# Interface chemistry of a minibinder against a CGNR zinc finger protein

A binder for this site has to cover aromatic and aliphatic side chains while also accommodating nearby charges and the polar backbone of several loops. The site belongs to a zinc finger CGNR domain-containing protein from Actinomycetes, and the sequence used may be one domain of it.

Target sequence: MTTETDFRFDGGATWLNLLATRGQSFGTRPIERIGTPEAGRRWLGLVGFPPQDELSDADLAGLVRLREALRELAMAAVAGREPAAEAAQEVRAIATIPAKPAWRDQVAGMPFDTALAAIAVQALVTLQGPDRQLLHQCAEVDCRWVFLDTSGRRHWCPSPACASRGRVRAHRARQGSMARPEADPAPH

The starting design is a helical minibinder of 89 residues: NPLAVAANLTFYVMNQFPGVEKNPSFRKIYEILQDYPEGNPTPEEKKEALKEIIDLFDKLAADSSFSDRERRLFKWVRKQVQELMEALE

The predicted pose of the binder on its target:
């Protein structure tokens, strides 16, 4: 049985991997992987933005707020709709915090606000840059994780569980002889 | 501050493509931006640094050892740096 060690890093960009720290976000039992300041700090360290200090409860709340604002921006992008104005404003405000460059070796770490700003900038570069059209959303209704699909062929995120469930649904749909109460791919 | 924005864009490139920092052109961009906070550059020095960074991203975008996706990102970042330099006017 695993918990915090189940971080996902296969979304194609750090900001998309942040979204996966809350798994099954649209299901009845979402999984929070950064539920403590210690877990949030560990995640930031693993993705190359090690904070120089321990995180406060307020820092963690800020990371979680950024995550959810970025989720809205990602979902709006894949849906071809405008994002909620509050989410877009929050991401832009974080991205304009004066961040010192983090290209010095991360041995000493960086201020927490610098780490958040770097993640927000990464997201805006993805959304406004050439990688925007590589964004895809997992077809599984409980997951709906937005990720970068460089192949252009994926219907599900890289999670084995999502692909397995999707293949079962597709097989049953091809059998064709039954009315099916669960029929839909994720609407988002 | 345009050099700070250019540094954040360059940091994004480094995080997106691990190993790019081994390329001589990318390393030069990194060196230019590494000294920015301590240098207190004049507006003219900022403009010259941004021009050099643009030229270096052009070399990266022309380097066939990078994938199409990598070269597209270098071109896009180069365009953003160009816009920053023009805004100094």
């Amino acid at each position: 049985m695993t918990t915090e060690t189940d971080f996902r890093f296969d979304g194609g960009a750090t900001w998309l991997n942040l979204l996966a720290t809350r798994g099954q976000s649209f299901g009845t039992r979402p999984i929070e992987r950064i539920g403590t300041p210690e877990a949030g700090r560990r995640w930031l360290g693993l993705v190359g933005f090690p904070p120089q200090d321990e995180l406060s409860d307020a820092d963690l709340a800020g990371l979680v707020r950024l995550r959810e604002a970025l989720r809205e921006l990602a979902m709006a992008a894949v849906a071809g709709r405008e994002p909620a104005a509050e989410a877009a404003q929050e991401v832009r405000a974080i991205a304009t915090i004066p961040a010192k460059p983090a290209w010095r070796d991360q041995v000493a770490g960086m201020p927490f606000d610098t780490a958040l700003a770097a993640i927000a900038v990464q997201a805006l570069v993805t959304l406004q840059g050439p990688d925007r059209q590589l964004l895809h959303q997992c077809a599984e209704v409980d997951c709906r994780w937005v990720f970068l699909d460089t192949s252009g062929r994926r219907h599900w995120c890289p999670s084995p569980a999502c692909a397995s469930r999707g293949r079962v649904r597709a097989h049953r749909a091809r059998q064709g002889s039954m009315a099916r109460p669960e029929a839909d791919p994720a609407p988002h | 501050n345009p050099l700070a924005v250019a540094a954040n864009l360059t940091f994004y490139v480094m995080n997106q493509f691990p190993g790019v920092e081994k390329n001589p052109s990318f390393r030069k961009i990194y060196e230019i931006l590494q000294d920015y906070p301590e240098g207190n550059p004049t507006p003219e020095e900022k403009k010259e640094a941004l021009k050099e960074i643009i030229d270096l991203f052009d070399k990266l975008a022309a380097d066939s050892s990078f994938s199409d996706r990598e070269r597209r990102l270098f071109k896009w970042v180069r365009k953003q740096v160009q816009e920053l330099m023009e805004a100094l006017e």

All structures and effects on binding described here come from computational prediction, and none has been measured. Each step applies one or more swaps to the binder and is compared with the best design so far.

## The aromatic patch around target Trp103

Step 1 makes the swap Y30K in helix 3, where binder Tyr30 lies against target Trp103. The swap is predicted to be advantageous and is kept. Lys30 still meets Trp103, and binder Arg69 and Leu73 gain contacts with target Leu134 and Pro130, respectively. Lysine may suit the indole ring because it offers a flexible hydrocarbon chain tipped with a positive charge.

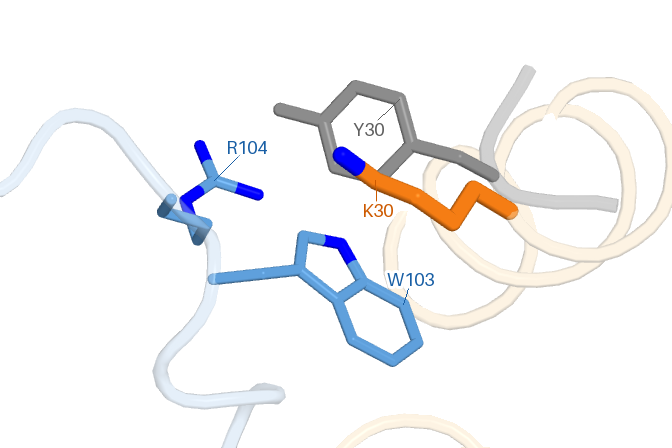
Y30K is shown near target Trp103 and Arg104, with the old side chain gray, the new one orange and target residues blue. Only one of the repeated predictions is pictured each time, with dashes for its possible hydrogen bonds; the text goes by what most predictions agree on, which may be fewer bonds.

Step 2 introduces N8D/F11Y in helix 1. Binder Asn8 touches target Val121, and Phe11 sits among target Phe49, Ala102, Trp103 and Ala118. The modelled interaction gets stronger, and both swaps are carried forward. Asp8 keeps its partner, and Tyr11 keeps all but Ala118. Nearby, binder Leu9 reaches target Val125, and binder Tyr12 adds packing with target Thr126 and a hydrogen bond to Asp131. The helix may be seated better, though neither swap can be credited alone.

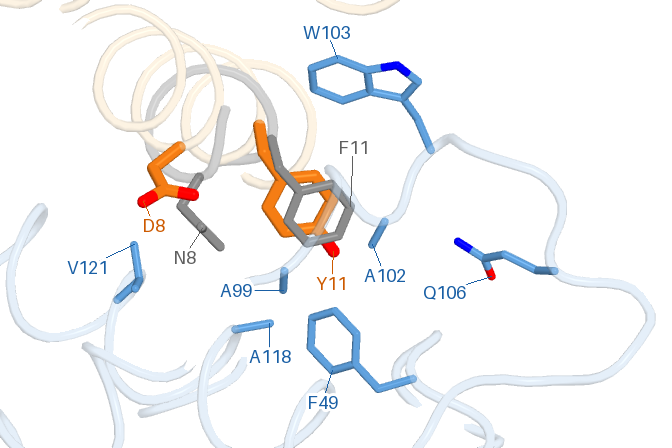
N8D/F11Y is shown with target Phe49, Ala102, Trp103, Ala118 and Val121.

## The salt bridges and their surroundings

Step 3 tests L9Y/R69D. Binder Leu9 rests on target Val125, while Arg69 forms a salt bridge with target Asp131 and touches Leu134. The pair is predicted to be severely damaging and is dropped. No reliable bound arrangement emerges, so new contacts cannot be assigned. Repulsion between Asp69 and target Asp131 is plausible, as is crowding by the tyrosine.

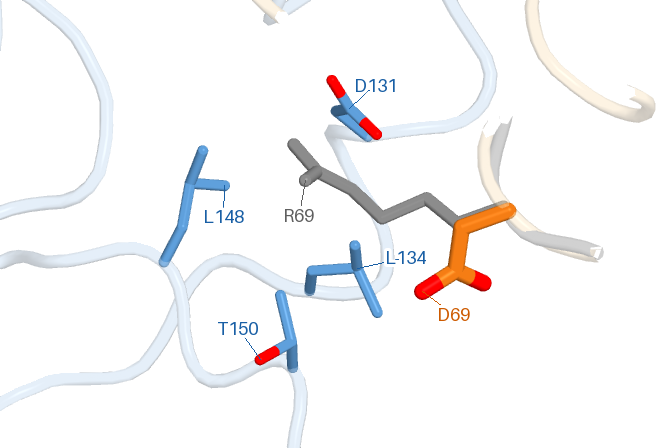
R69D is laid onto the earlier design's pose beside target Asp131 and Leu134.

Step 4 combines E38D/L73D. Binder Glu38 pairs with the charge of target Lys100, and Leu73 contacts target Pro130. The modelled interaction gets much weaker, and neither swap is kept. The binder again cannot be placed with confidence. The shorter acid may reach Lys100 poorly, or Asp73 may bring a negative charge too near target Asp131.

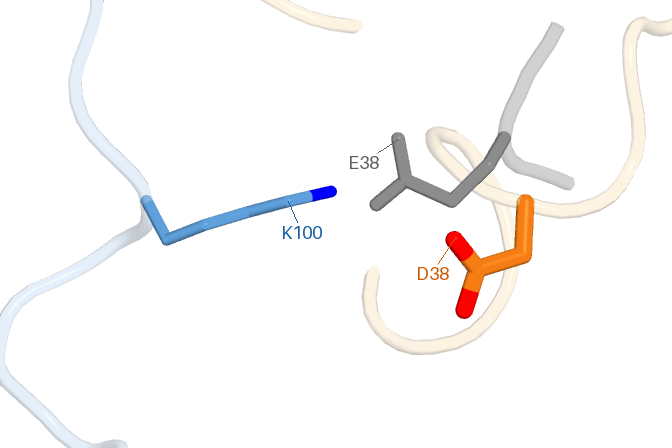
E38D is overlaid on the earlier design's pose next to target Lys100.

## Helices 1 and 5 along the target surface

Step 5 makes Y12A/L73H. Binder Tyr12 covers target Gln122, Val125 and Thr126 and hydrogen-bonds to Thr126 and Asp131, while binder Leu73 lies on target Pro130. The pair is predicted to be highly advantageous and joins the best design so far. Ala12 touches only Val125, and His73 packs against Pro130 and Asp131, hydrogen-bonding to the latter. Binder Tyr11 regains target Ala118, whereas binder Leu9 and Arg69 lose their packing on Val125 and Leu134. Removing the large ring may let helix 1 settle while histidine takes over as a partner for Asp131, but the two effects are not separated.

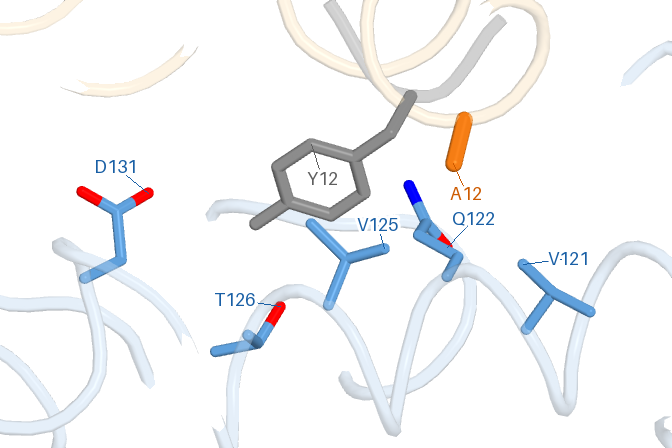
Y12A is shown facing target Gln122, Val125, Thr126 and Asp131.

Step 6 applies A4Q/A7H/N15M along helix 1. Binder Ala4 has no lasting partner, Ala7 touches target Trp103, and Asn15 touches target Phe49. The modelled interaction gets stronger, and all three swaps are retained. Gln4 meets target Thr96, and both Gln4 and His7 hydrogen-bond to the backbone of target Ile97. His7 also lies against Ile97, Ala99 and Trp103, with a hydrogen bond to the tryptophan, which binder Phe26 now touches too. Met15 spans target Thr14, Phe49, Ala118 and Gln122. Together, the longer side chains probably fill space that was left open.

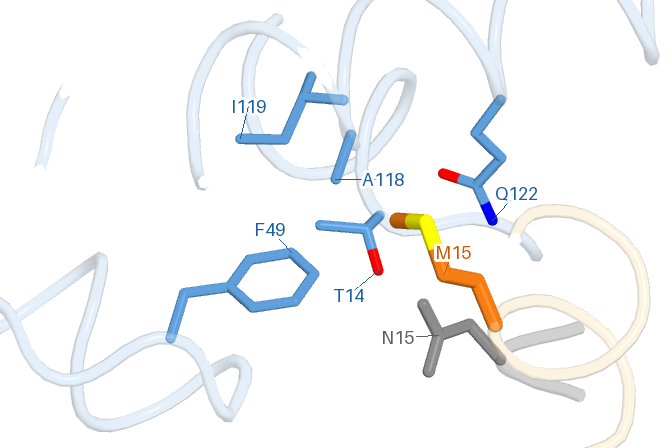
N15M is shown among target Thr14, Phe49, Ala118 and Gln122.

## The side facing target Asp131

Step 7 tries L9W/R69L. Binder Leu9 now only grazes target Val125, and Arg69 holds its salt bridge to target Asp131. The combination is predicted to be strongly damaging and is discarded. Trp9 rests against Val125, Leu69 meets target Leu134 with no charge pairing, and binder Phe26 leaves target Trp103. Bulk at position 9 or a branched side chain at 69 could be responsible, and the contacts do not settle which.

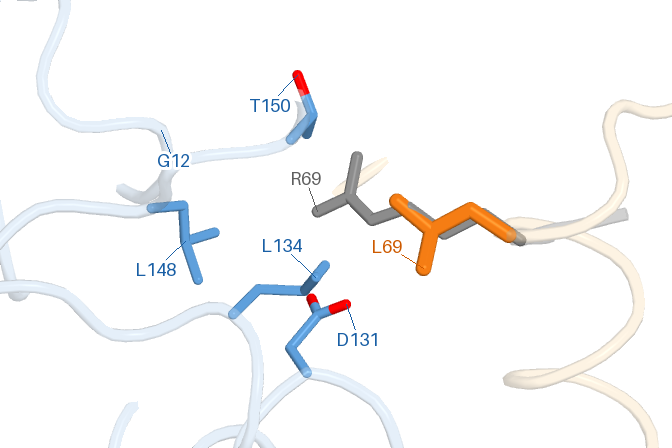
R69L is shown with target Asp131, Leu134, Leu148 and Thr150.

Step 8 introduces F26L/R69G, replacing binder residues that contact target Trp103 and Asp131, respectively. The modelled interaction gets far weaker, so the best design so far stands. Neither new residue holds a stable contact, and the binder shifts on the target. Binder His7 loses Trp103 and Asp8 loses target Val121, while binder Tyr11, Met15 and Gln16 find target Pro98, Val121 and Arg104, in that order. Glycine, which lacks a side chain and favors helices poorly, may loosen helix 5.

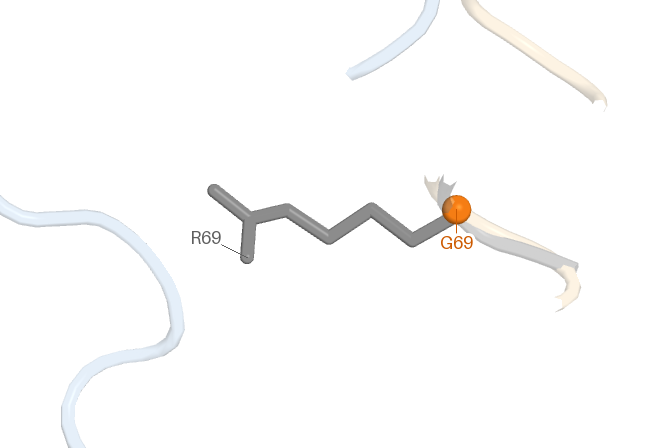
R69G is shown with the old binder laid onto the new pose and no target residue near enough to draw.

Step 9 tests E21F/R72Q/H73Y. Binder Glu21 and Arg72 lightly brush target Trp103 and Pro130, respectively, and binder His73 contacts Pro130 and hydrogen-bonds to Asp131. The set is predicted to be damaging and is not kept. Phe21 and Gln72 make only marginal contacts, with target Asp105 and Pro130. Tyr73 touches target Val125 and Asp131 but gives up both Pro130 and the hydrogen bond. The larger ring may fit this loop poorly, although the other swaps could contribute.

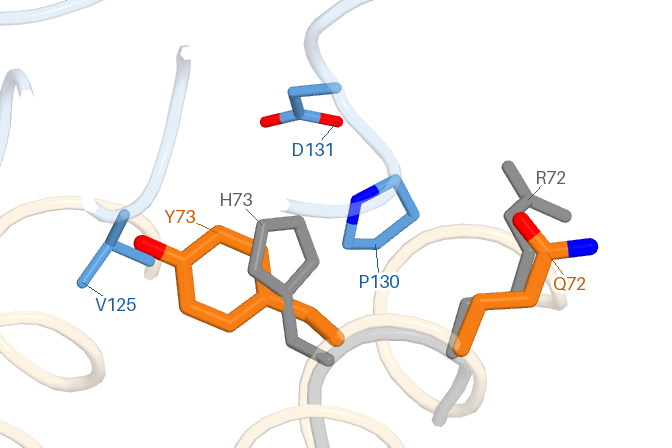
R72Q/H73Y is shown beside target Val125, Pro130 and Asp131.

Step 10 makes the single swap R69M, at the binder's salt bridge to target Asp131. It is predicted to be tolerated, with no clear gain, and Arg69 stays. Met69 skims target Asp131 and Leu134, and binder His73 loses its packing on Asp131. The salt bridge thus appears dispensable when a long, flexible, helix-friendly residue takes its place, so its loss alone is unlikely to explain steps 3, 7 and 8.

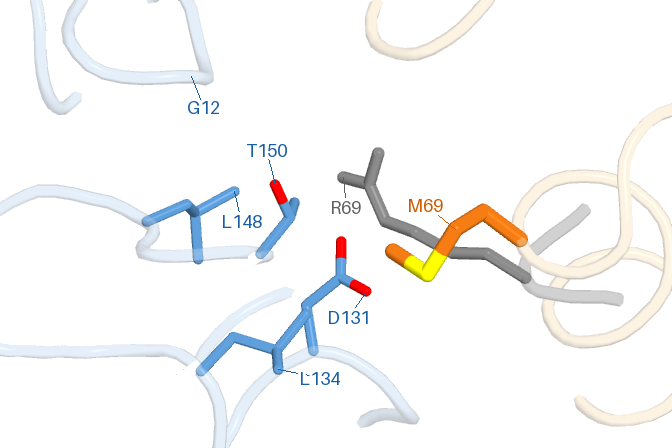
R69M is shown near target Asp131, Leu134, Leu148 and Thr150.

## Helices 1 and 3 around target Trp103

Step 11 combines Q16N/F26R/L33Q. Binder Gln16 hydrogen-bonds to target Gln122 and the backbone of target Gly12. Binder Phe26 lies on target Trp103, and Leu33 just reaches target Ala99. The modelled interaction gets much weaker, and the swaps are dropped. Asn16 keeps Gln122 but loses Gly12, Arg26 forms a salt bridge with target Asp105, and Gln33 meets target Pro101 and Trp103. Despite some added contacts along helix 1, binder His7 loses Trp103 and Tyr11 loses target Phe49. The shorter amide may lack the necessary reach, or the new polar residues in helix 3 may disturb the aromatic patch.

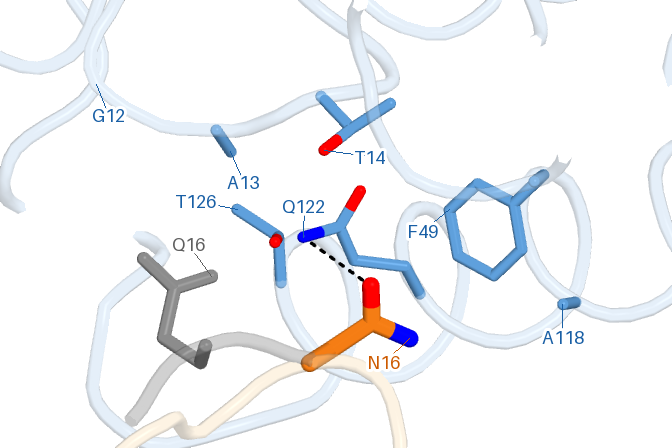
Q16N is shown with target Gly12, Thr14 and Gln122.

Step 12 applies H7F/M14W/H73M. Binder His7 hydrogen-bonds to target Ile97 and Trp103, Met14 touches Trp103, and His73 engages target Pro130 and Asp131. The modelled interaction is essentially unchanged, and the set is not adopted. Phe7 covers target Ile97, Ala99 and Trp103 without hydrogen bonds, Trp14 grazes target Gln106, and Met73 rests on target Val125 and Pro130. Binder Arg69 adds contacts with target Leu134 and Thr150. Nonpolar packing may offset the lost hydrogen bonds.

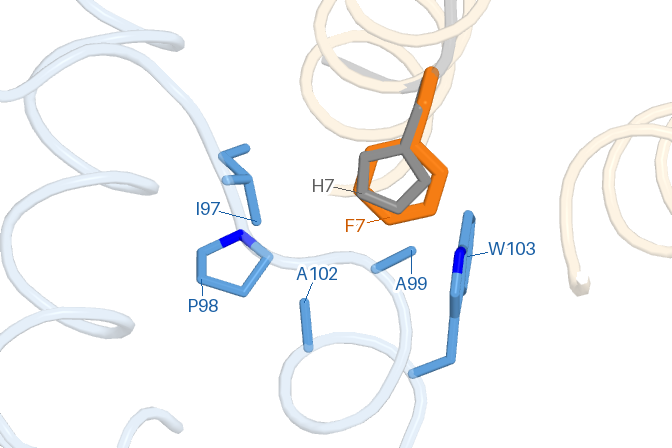
H7F is shown against target Ile97, Ala99 and Trp103.

Step 13 tries H7F/E38Y, changing the same histidine along with binder Glu38, the salt-bridge partner of target Lys100. The pair is predicted to be tolerated, leaving the best design so far as it is. Phe7 contacts target Ile97, Ala99, Ala102 and Trp103, Tyr38 lies along Lys100, and binder Phe26 loses Trp103. Packing again seems able to stand in for polar bonds.

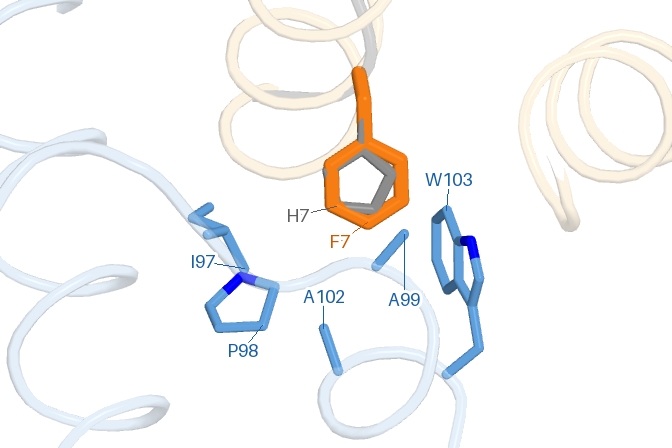
H7F is shown with target Ile97, Ala99, Ala102 and Trp103.

Step 14 tests F26L alone, replacing a binder ring that touches target Trp103. The modelled interaction stays about the same, and Phe26 is retained. Leu26 has no persistent partner, and binder Tyr11 loses target Phe49, while binder Ala12 and Met15 gain target Val121 and Ile119. The ring appears optional, which points to R69G, alone or in combination, as the cause of the decline in step 8.

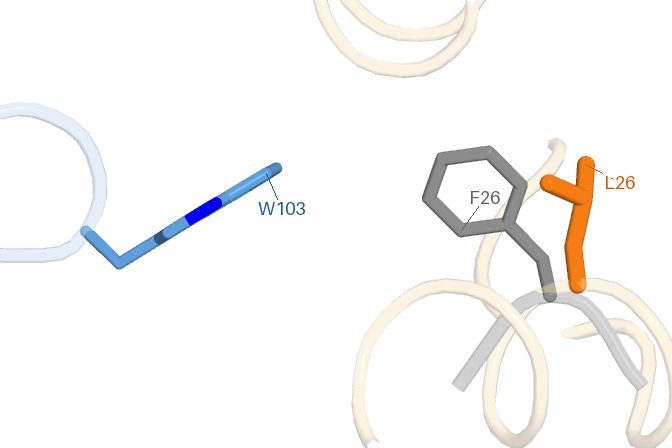
F26L is shown next to target Trp103.

## The loop around target Ile97

Step 15 makes H7I/D8Y. Binder His7 and Asp8 both hydrogen-bond to the backbone of target Ile97, with His7 also touching target Ala99 and Trp103, and Asp8 touching target Val121. The swaps are predicted to be tolerated but are not carried forward. Ile7 meets target Ala99 and Pro101. Tyr8 bonds to the backbone of Ile97 and Ala99 and extends over target Ala117, Ala118 and Val121. Binder Gln4 gains contacts here, while Phe26 and Gln34 lose Trp103, so gains and losses may cancel.

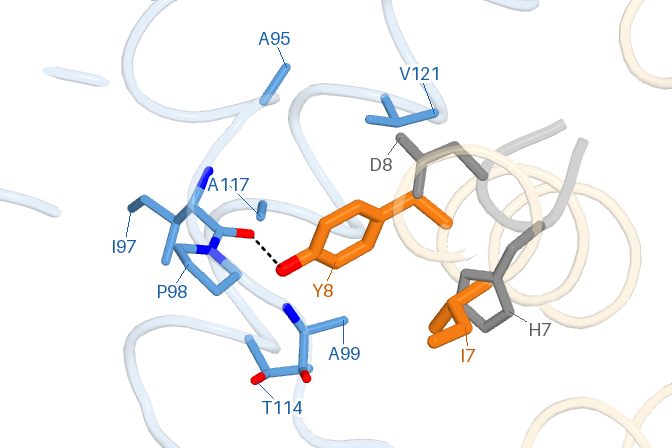
H7I/D8Y is shown with target Ile97, Ala99, Ala117 and Val121.

Step 16 introduces D8M, where binder Asp8 contacts target Ile97 and Val121. The modelled interaction hardly changes, and Asp8 remains. Met8 trades the backbone hydrogen bond for packing with target Ala99, Pro101, Ala117, Ala118 and Val121. At target Trp103, binder Leu33 gains a contact, but Phe26 and Gln34 lose theirs and His7 loses its hydrogen bond. Position 8 seems to accept either polar bonding or nonpolar coverage.

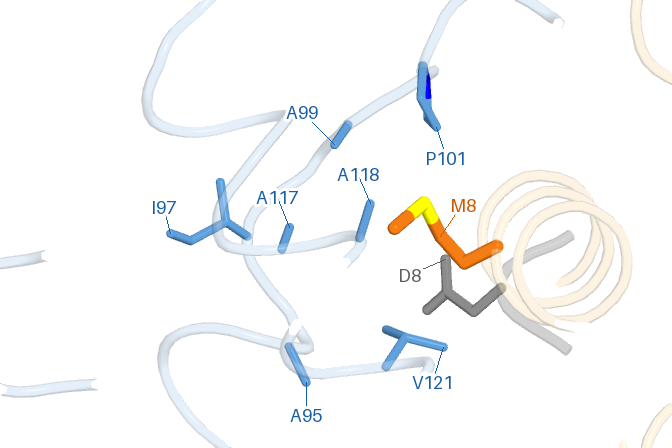
D8M is shown among target Ile97, Ala99, Pro101, Ala118 and Val121.

## The interface as a whole

The best design overall comes from step 6 and carries A4Q/A7H/N8D/F11Y/Y12A/N15M/Y30K/L73H. Its modelled interaction is much stronger than that of the starting design, and its interface is predicted with confidence.

Final sequence: NPLQVAHDLTYAVMMQFPGVEKNPSFRKIKEILQDYPEGNPTPEEKKEALKEIIDLFDKLAADSSFSDRERRHFKWVRKQVQELMEALE

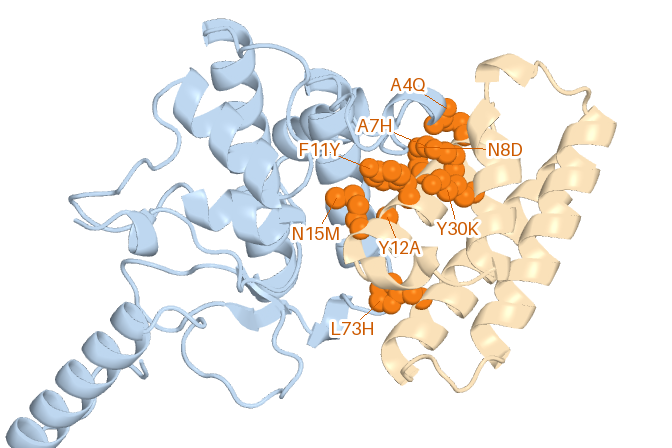
The final complex is shown with the target pale blue, the binder pale orange and side chains that differ from the start as orange spheres.

The predictions favor a binder whose helix 1 carries most of the interface. Tyr11 and Met15 cover target Phe49 and Ala118, a small residue at position 12 faces target Val125, and glutamines at 4 and 16 reach the backbone of target Ile97 and Gly12. Lysine is preferred to tyrosine at binder position 30, beside target Trp103, and this is the only gain traced to a single swap. In helix 5, Trp76 and either histidine or methionine at 73 lie against target Pro130. Position 69 suits a long, flexible side chain such as arginine or methionine. Binder positions 7, 8, 14, 26 and 38 accept some alternatives without predicted gain.

The predictions disfavor designs with large aromatics at binder position 9, with aspartate, leucine or glycine at 69, or with aspartate or tyrosine at 73. The same holds for shortened side chains at 16 and 38 and polar replacements at 26 and 33. Each of these appears only alongside other swaps, so its individual cost remains uncertain.